Target, a DUF116 domain-containing protein from unclassified Candidatus Micrarchaeota (possibly a single domain of it): MSTRDVKLKVMNLFSVSERDASIIIIRIKNEKNKAAVAAARKRLVFLPNCLRNAERFKAGTCAATFDENGFHCQQCESLCQVGEVNRIFKSPVYTVPGSTMLYRIIKREKPSAIIGVGCVHEVEDGLAMCEKLGLPAVGIPLANEGCFNTFLDLEENRELLEEIGELRK

Starting binder, a 118-residue nanobody: QVQLVETGGGLVQAGGSLRLSCATSGFTFDDPIEGWYRQAPGKERELVASISDFGYTKYADSVKGRFTISRDNAKNTISLEMNSLKPDDTAVYYCNIADVFDPSRQNWGQGTQVTVSS

The predicted pose of the binder on its target:
Amino acid sequence: MSTRDVKLKVMNLFSVSERDASIIIIRIKNEKNKAAVAAARKRLVFLPNCLRNAERFKAGTCAATFDENGFHCQQCESLCQVGEVNRIFKSPVYTVPGSTMLYRIIKREKPSAIIGVGCVHEVEDGLAMCEKLGLPAVGIPLANEGCFNTFLDLEENRELLEEIGELRK
Amino acid sequence: QVQLVETGGGLVQAGGSLRLSCATSGFTFDDPIEGWYRQAPGKERELVASISDFGYTKYADSVKGRFTISRDNAKNTISLEMNSLKPDDTAVYYCNIADVFDPSRQNWGQGTQVTVSS
């Protein structure tokens, strides 16, 4: 039974949207993977480009750098979410535009687990890639759909992040 | 275009070992994932082991610790070392190569029979 077939069945059985069905499936996958992610020696965190403050980056008031491996936060004093994640999460954080750069970083860094943040579609694709590689992963979908007015809800995801030991105290 | 040729199958007693090899030619994927699948009579084809071009491996739970997949880039060959074989390992073993990004882009070998007698 394909991933799409499972999603359609969930939508019909529970009378939920495609987005909500995808979130349910992501949560099931997180439950299966969280122990392996918690035990991993080298975890990497991936954030989507849409969490960065593009206006501050263009204006030169963001200290971040950008190279072939994405957006690299320098943890300035601004109150943006990319900065917050870099301060609160224990593992190295990469901000990437999509799965091609994600895969390139995995090839180079060879992590033992992944924490992926993104829109629902990005999380689904990233989890599927990691599954093919045999790489334990958990996915955290953004609170709103799309790149406009979206955010990472740290409180809603606190239990998962604490269980895998990712948050600094 | 892509051709996969399996060798190394055969009959072996339980507890024995076999080494399967798969030679690939006409390779066109930039980001391949290669592997071995098996299909026993009346069952669905299942993943046994896979390997990425940079060394990440995945194993079915039933073969972990007994089977080892490896890749020789110079020879365009993947191998499956099978140790401590059990009758339940009896199946046709298929070599596979797929694109990591597009699962519809994949190729299969013809298969090689592995039979483990008790």
């Amino acid at each position: 039974m394909s991933t799409r077939d499972v999603k359609l069945k969930v939508m019909n059985l529970f009378s939920v949207s495609e987005r909500d069905a995808s979130i349910i499936i992501i949560r099931i996958k997180n439950e299966k993977n969280k122990a392996a992610v918690a035990a991993a020696r080298k975890r990497l965190v991936f954030l989507p480009n849409c969490l960065r403050n593009a206006e501050r980056f263009k204006a030169g008031t963001c200290a971040a750098t950008f190279d072939e491996n994405g957006f690299h936060c320098q943890q300035c004093e601004s109150l943006c979410q990319v900065g917050e994640v870099n301060r609160i999460f224990k593992s190295p954080v990469y901000t990437v535009p999509g799965s091609t750069m994600l895969y390139r970083i995995i090839k180079r860094e060879k992590p033992s687990a992944i924490i992926g943040v993104g829109c629902v579609h990005e999380v689904e694709d990233g989890l599927a890639m990691c599954e093919k590689l045999g790489l334990p992963a958990v996915g955290i979908p953004l609170a709103n759909e799309g790149c406009f007015n979206t955010f990472l809800d740290l409180e809603e995801n606190r239990e998962l992040l604490e269980e895998i030991g990712e948050l600094r105290k | 275009q892509v051709q996969l040729v399996e060798t190394g199958g055969g009959l072996v007693q339980a507890g024995g070992s076999l080494r399967l090899s798969c030679a690939t030619s006409g390779f066109t994927f930039d980001d391949p994932i290669e592997g071995w699948y098996r299909q026993a009579p009346g069952k669905e084809r299942e993943l046994v082991a896979s390997i990425s071009d940079f060394g990440y491996t995945k194993y079915a739970d039933s073969v972990k610790g007994r089977f080892t997949i490896s890749r020789d880039n110079a020879k365009n060959t993947i191998s499956l070392e099978m140790n401590s074989l059990k009758p339940d390992d009896t199946a046709v073993y298929y070599c596979n190569i797929a694109d990591v990004f597009d699962p519809s882009r994949q190729n299969w070998g013809q298969g090689t029979q592995v039979t483990v007698s008790s």

The site comprises the target's helical residues S99, T100, Y103, I106, K107, M129, E131, K132 and L133, and its loop residues K110, P111, G134 and L135. Numbering is sequential along each chain rather than by antibody convention.

All structures and outcomes here are computed, with effects inferred by comparing predicted interfaces, and none is measured. Each candidate changes the binder and is compared with the incumbent, the best design so far.

## Y56F and F101W

Is Y56F with F101W likely to strengthen binding?

Prediction: No, probably neutral. In CDR2, Y56 hydrogen-bonds to the target's K110 and P111 backbone and lies against those residues, L133 and L135. F56 lacks the hydroxyl and keeps only the packing with K110 and L135. In CDR3, F101 covers target S99, T100, Y103 and M129, and W101 retains all but T100. Aromatic replacements seem adequate, but the starting design remains the incumbent.

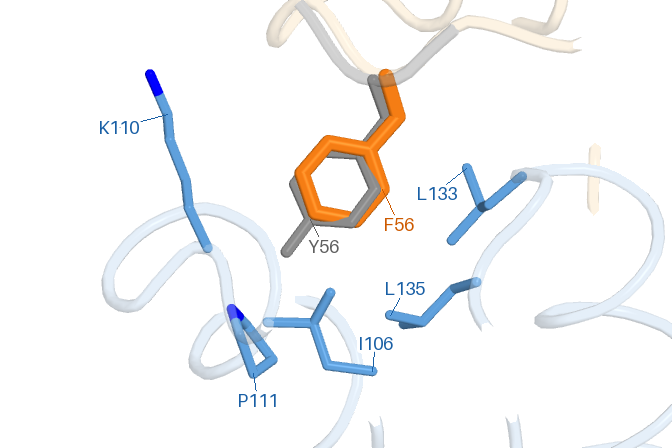
Y56F near target I106, K110, P111, L133 and L135, with the old side chain gray, the new one orange and target residues blue. Here and below, any dashes link polar atoms that lie close in one sampled model; the text follows the consensus of the predictions, so the two can differ.

## T57R and F101D

Would T57R with F101D hurt how this binder sticks to the target?

Prediction: Yes, badly. T57 in CDR2 only grazes target L133 and G134, whereas F101 covers the patch around Y103 and M129. No reliable pose emerges for the variant. Replacing that ring with a small charged group is a plausible cause, though the arginine may contribute.

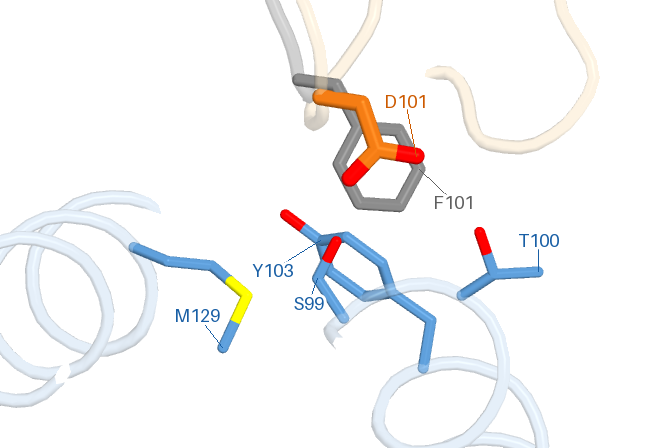
F101D with target S99, T100, Y103 and M129.

## I33E

Is I33E tolerated without loss of affinity?

Prediction: No, much affinity is lost. I33 in CDR1 rests against target K132 and L133, and with glutamate the model cannot place the binder confidently. Despite the nearby lysine, this spot seems to suit a hydrocarbon, perhaps because burying a charge beside leucine is costly.

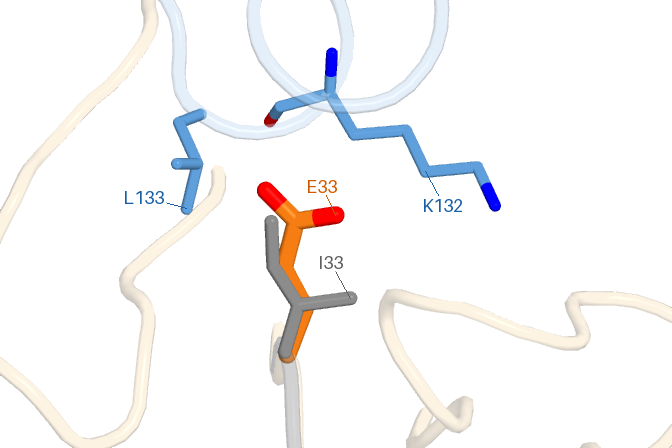
I33E laid onto the incumbent's pose, beside target K132 and L133.

## D31L and Y56E

Is the D31L, Y56E variant expected to keep, gain or lose binding?

Prediction: Likely to lose a great deal. D31 in CDR1 touches target Y103 and forms a salt bridge with K107, which leucine cannot do. Glutamate at 56 removes the ring lying against the target's leucines. The pose becomes uncertain, and either change could be responsible.

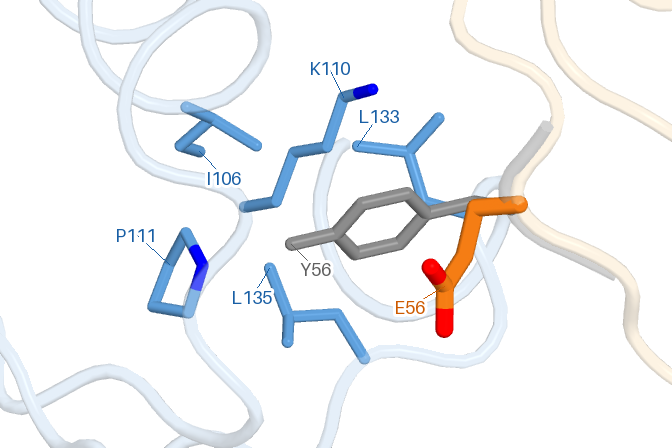
Y56E laid onto the incumbent's pose, near target I106, K110, P111, L133 and L135.

## Y56V and V100I

Will the target be bound less tightly after Y56V and V100I?

Prediction: Yes, less tightly. V56 gives up tyrosine's hydrogen bonds and merely brushes target L133. In CDR3, V100 touches target Y103 and bonds to K132 through its backbone. I100 keeps Y103 and adds M129 and L133, but loses that bond. Valine is probably too short for position 56, although the changes are not separated.

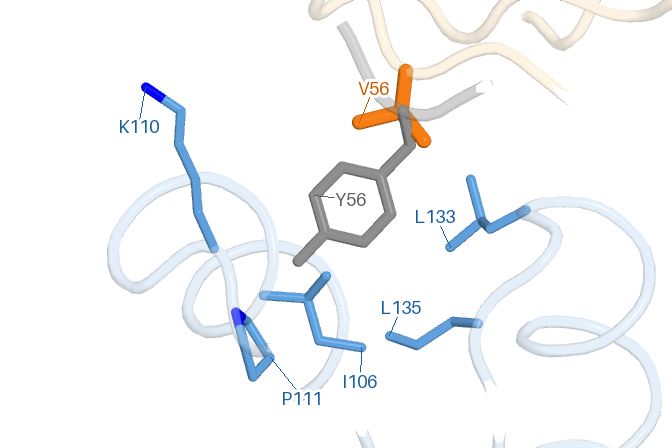
Y56V with target I106, K110, P111, L133 and L135.

## F101W

Is F101W alone likely to strengthen binding?

Prediction: No, probably neutral. The larger ring stays against target S99 and Y103 but loses phenylalanine's contacts with T100 and M129. The patch appears to accept either aromatic without rewarding extra size.

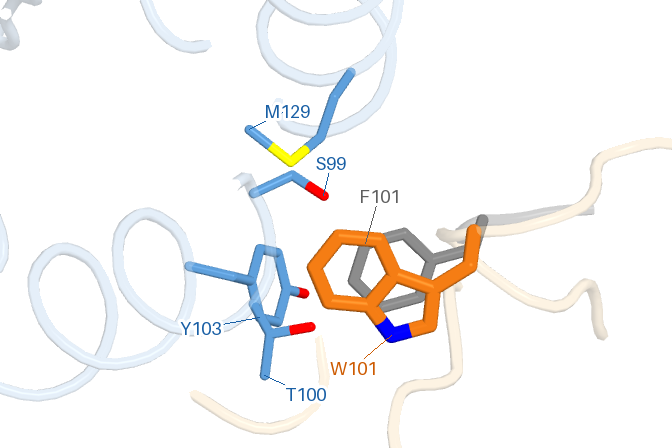
F101W with target S99, T100, Y103 and M129.

## P103S

Would P103S hurt how this binder sticks to the target?

Prediction: No, it should help, actually. The binder's P103, in CDR3, scarcely reaches target K132, whereas serine hydrogen-bonds to it. That polar partner for the lysine plausibly outweighs a lost contact between binder I33 and target L133. This candidate becomes the incumbent, carrying P103S forward.

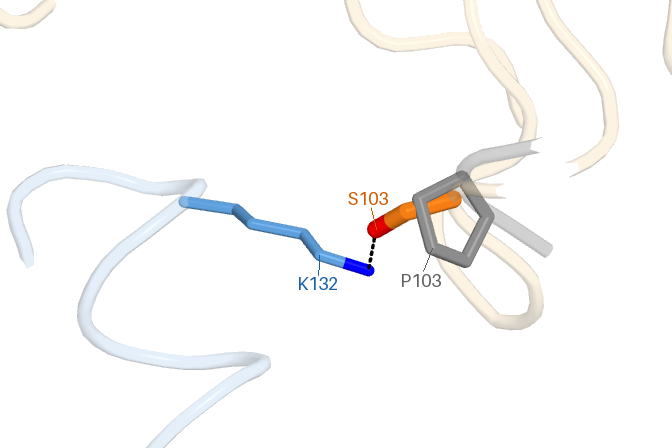
P103S beside target K132.

## S50H

Is S50H tolerated without loss of affinity?

Prediction: No, affinity is lost. Serine and histidine at this CDR2 position both just skim target K132, and binder I33 even regains target L133. The contacts do not explain the decline.

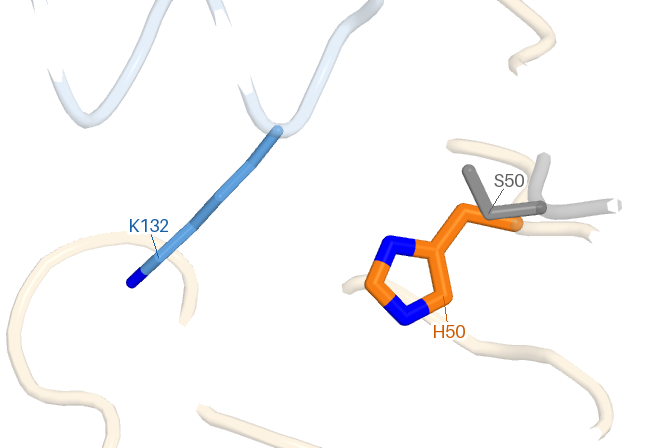
S50H beside target K132.

## F29Y

Is the F29Y variant expected to keep, gain or lose binding?

Prediction: Likely to keep it. Neither ring at this CDR1 position makes lasting contact with the target, so the added hydroxyl presumably has little to affect. The incumbent stays.

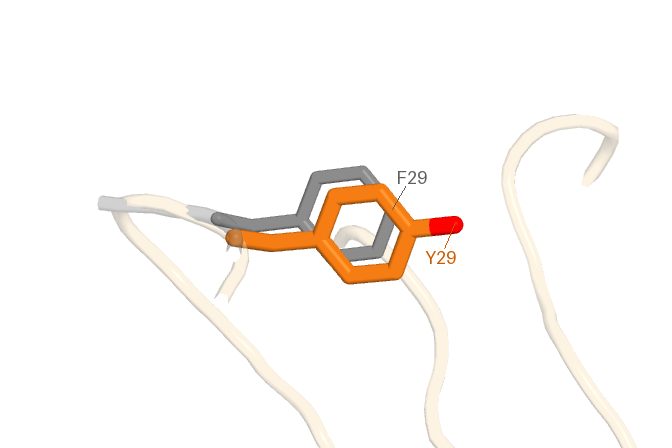
F29Y, with no target residue close enough to draw.

## F54Y

Will the target be bound less tightly after F54Y?

Prediction: Yes, far less tightly. F54 in CDR2 nestles among target Y103, I106, K107 and L133, but tyrosine keeps only K107. A new hydrogen bond from binder D53 to target Y103 does not compensate. This largely nonpolar recess may have no room for a ring extended by a hydroxyl.

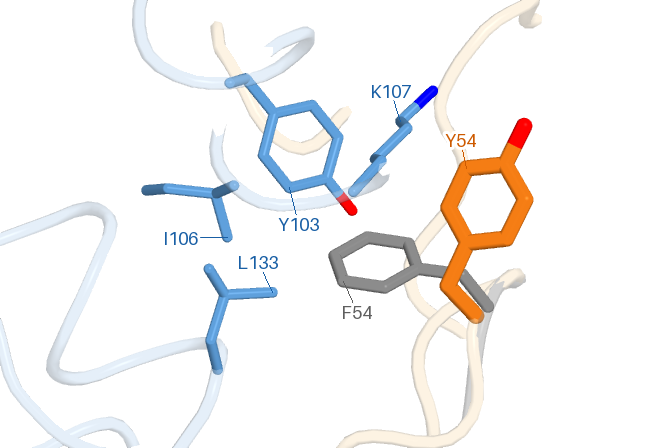
F54Y with target Y103, I106, K107 and L133.

## Y56V and K58L

Is Y56V with K58L likely to strengthen binding?

Prediction: No, it probably weakens it greatly. Valine again loses the grip on the target's K110 and P111 loop. K58 in CDR2 hydrogen-bonds to the target's E131 backbone and touches G134, while leucine manages only the G134 contact. Binder F54 also loses target I106. Both changes remove anchors, so the blame cannot be divided.

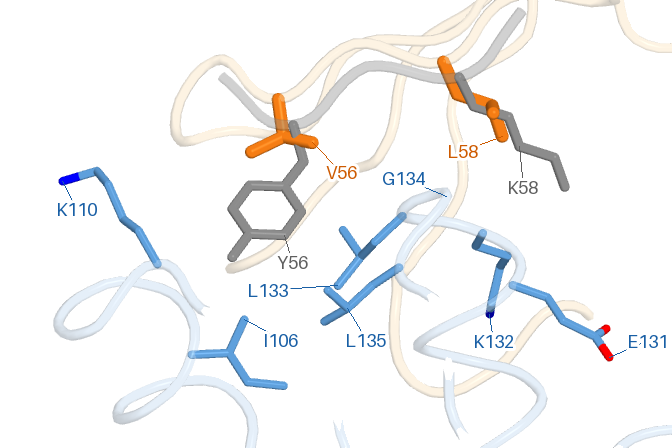
Y56V and K58L with target I106, K110, E131, K132, L133, G134 and L135.

## D53E

Would D53E hurt how this binder sticks to the target?

Prediction: Yes, it is expected to hurt. Glutamate preserves this CDR2 residue's salt bridge with target K107 and adds packing against it. However, binder Y56 loses its bond to the target's K110 backbone while gaining contact with I106. The longer acid may nudge the loop out of position.

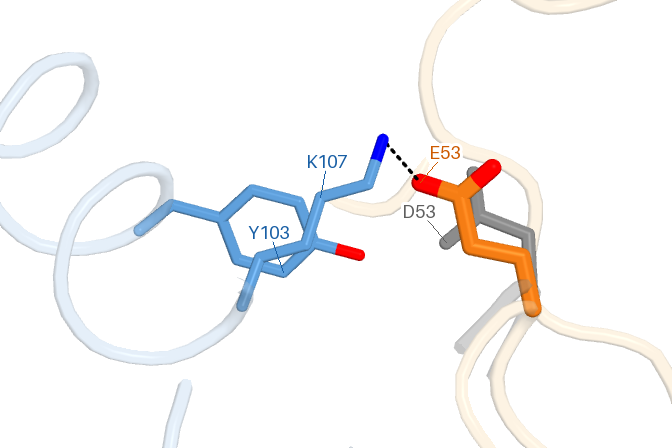
D53E with target Y103 and K107.

## D30L and F101W

Is D30L with F101W tolerated without loss of affinity?

Prediction: Yes, with affinity about unchanged. Position 30 in CDR1 hardly meets target K107 as either aspartate or leucine. W101 trades target T100 for L102, and binder V100 picks up target M129 and L133. The extra packing brings no evident benefit, and neither change is kept.

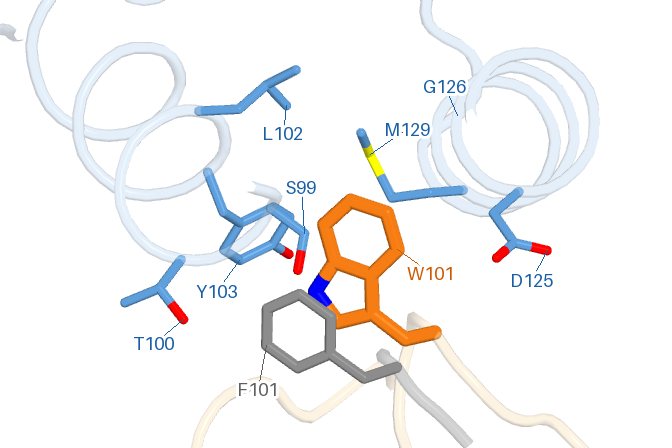
F101W with target S99, T100, L102, Y103, D125, G126 and M129.

## D30Y and Y56S

Is the D30Y, Y56S variant expected to keep, gain or lose binding?

Prediction: Likely to lose much of it. No trustworthy pose is found. D30 is peripheral, whereas Y56 supplies packing and backbone hydrogen bonds that serine is probably too short to reproduce. That makes Y56S the likelier cause, though it is not isolated.

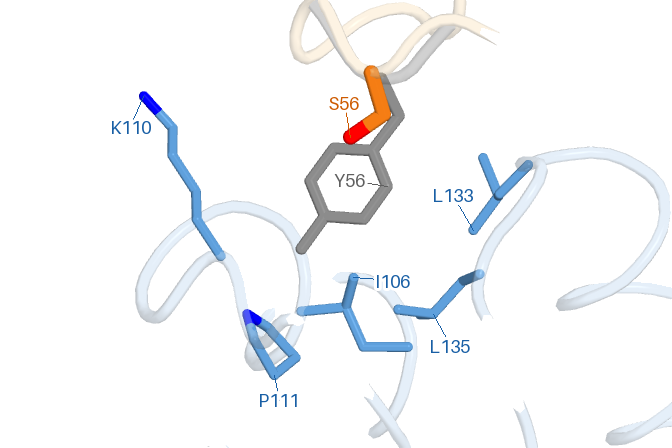
Y56S laid onto the incumbent's pose, near target I106, K110, P111, L133 and L135.

## K58W

Will the target be bound less tightly after K58W?

Prediction: Yes, far less tightly. Tryptophan still touches target G134 but loses the hydrogen bond to the E131 backbone, despite binder S50 gaining one to the K132 backbone. Leucine also lost the E131 bond, suggesting that lysine's flexible reach and charged tip matter here.

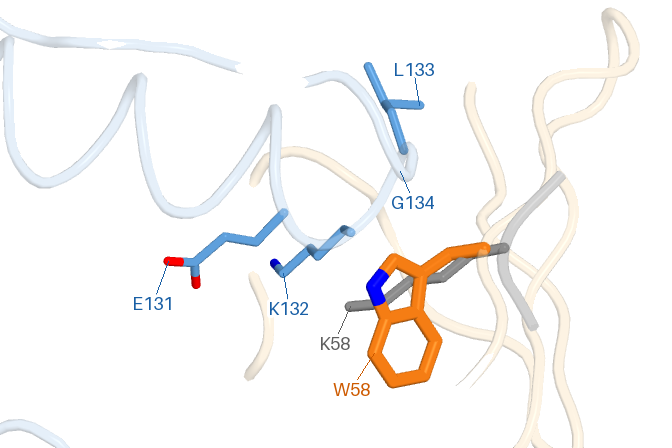
K58W with target E131, K132, L133 and G134.

## F54A and A98E

Is F54A with A98E likely to strengthen binding?

Prediction: Yes, likely. A98 in CDR3 has no steady partner, while E98 forms a salt bridge with target K132. A54 keeps target Y103 and K107 but gives up I106 and L133. Binder Y56 gains I106 and I33 regains L133. Binder D53 also bonds to target Y103, although Y56 loses its bond to K110. The salt bridge and repacking may both help, and neither change can be credited alone. Both are kept.

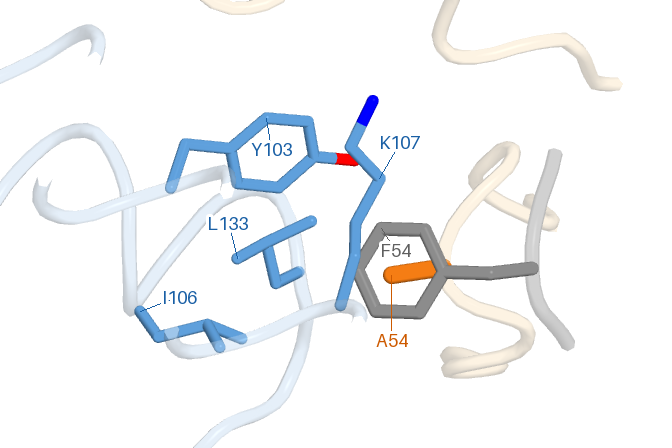
F54A with target Y103, I106, K107 and L133.

## What the predictions favor

The best design carries F54A, A98E and P103S. Its modelled interface is confident, and it is predicted to bind far better than the start.

Final binder: QVQLVETGGGLVQAGGSLRLSCATSGFTFDDPIEGWYRQAPGKERELVASISDAGYTKYADSVKGRFTISRDNAKNTISLEMNSLKPDDTAVYYCNIEDVFDSSRQNWGQGTQVTVSS

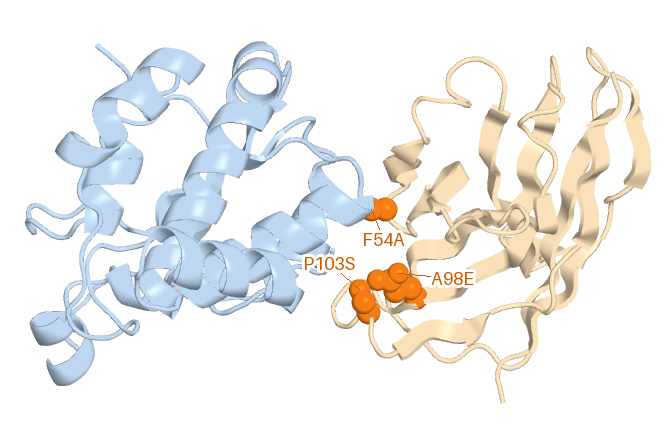
The final complex, with the target pale blue, the binder pale orange and side chains differing from the start as orange spheres.

The predictions favor acidic and polar partners for the target's lysines: binder D31 and D53 at K107, and binder E98 and S103 at K132. Around these, they favor nonpolar I33 against target K132 and L133, an aromatic at 56 beside K110 and L135, and an aromatic at 101 over Y103. Binder K58 supplies a hydrogen bond to the target's E131 backbone. Position 54 can be as small as alanine, at least alongside E98, while positions 29 and 30 look peripheral.

They disfavor glutamate at 33 or 53, histidine at 50, tyrosine at 54 and tryptophan at 58. Nonaromatic residues at 56 or 101 also look risky, though they appear only in paired changes.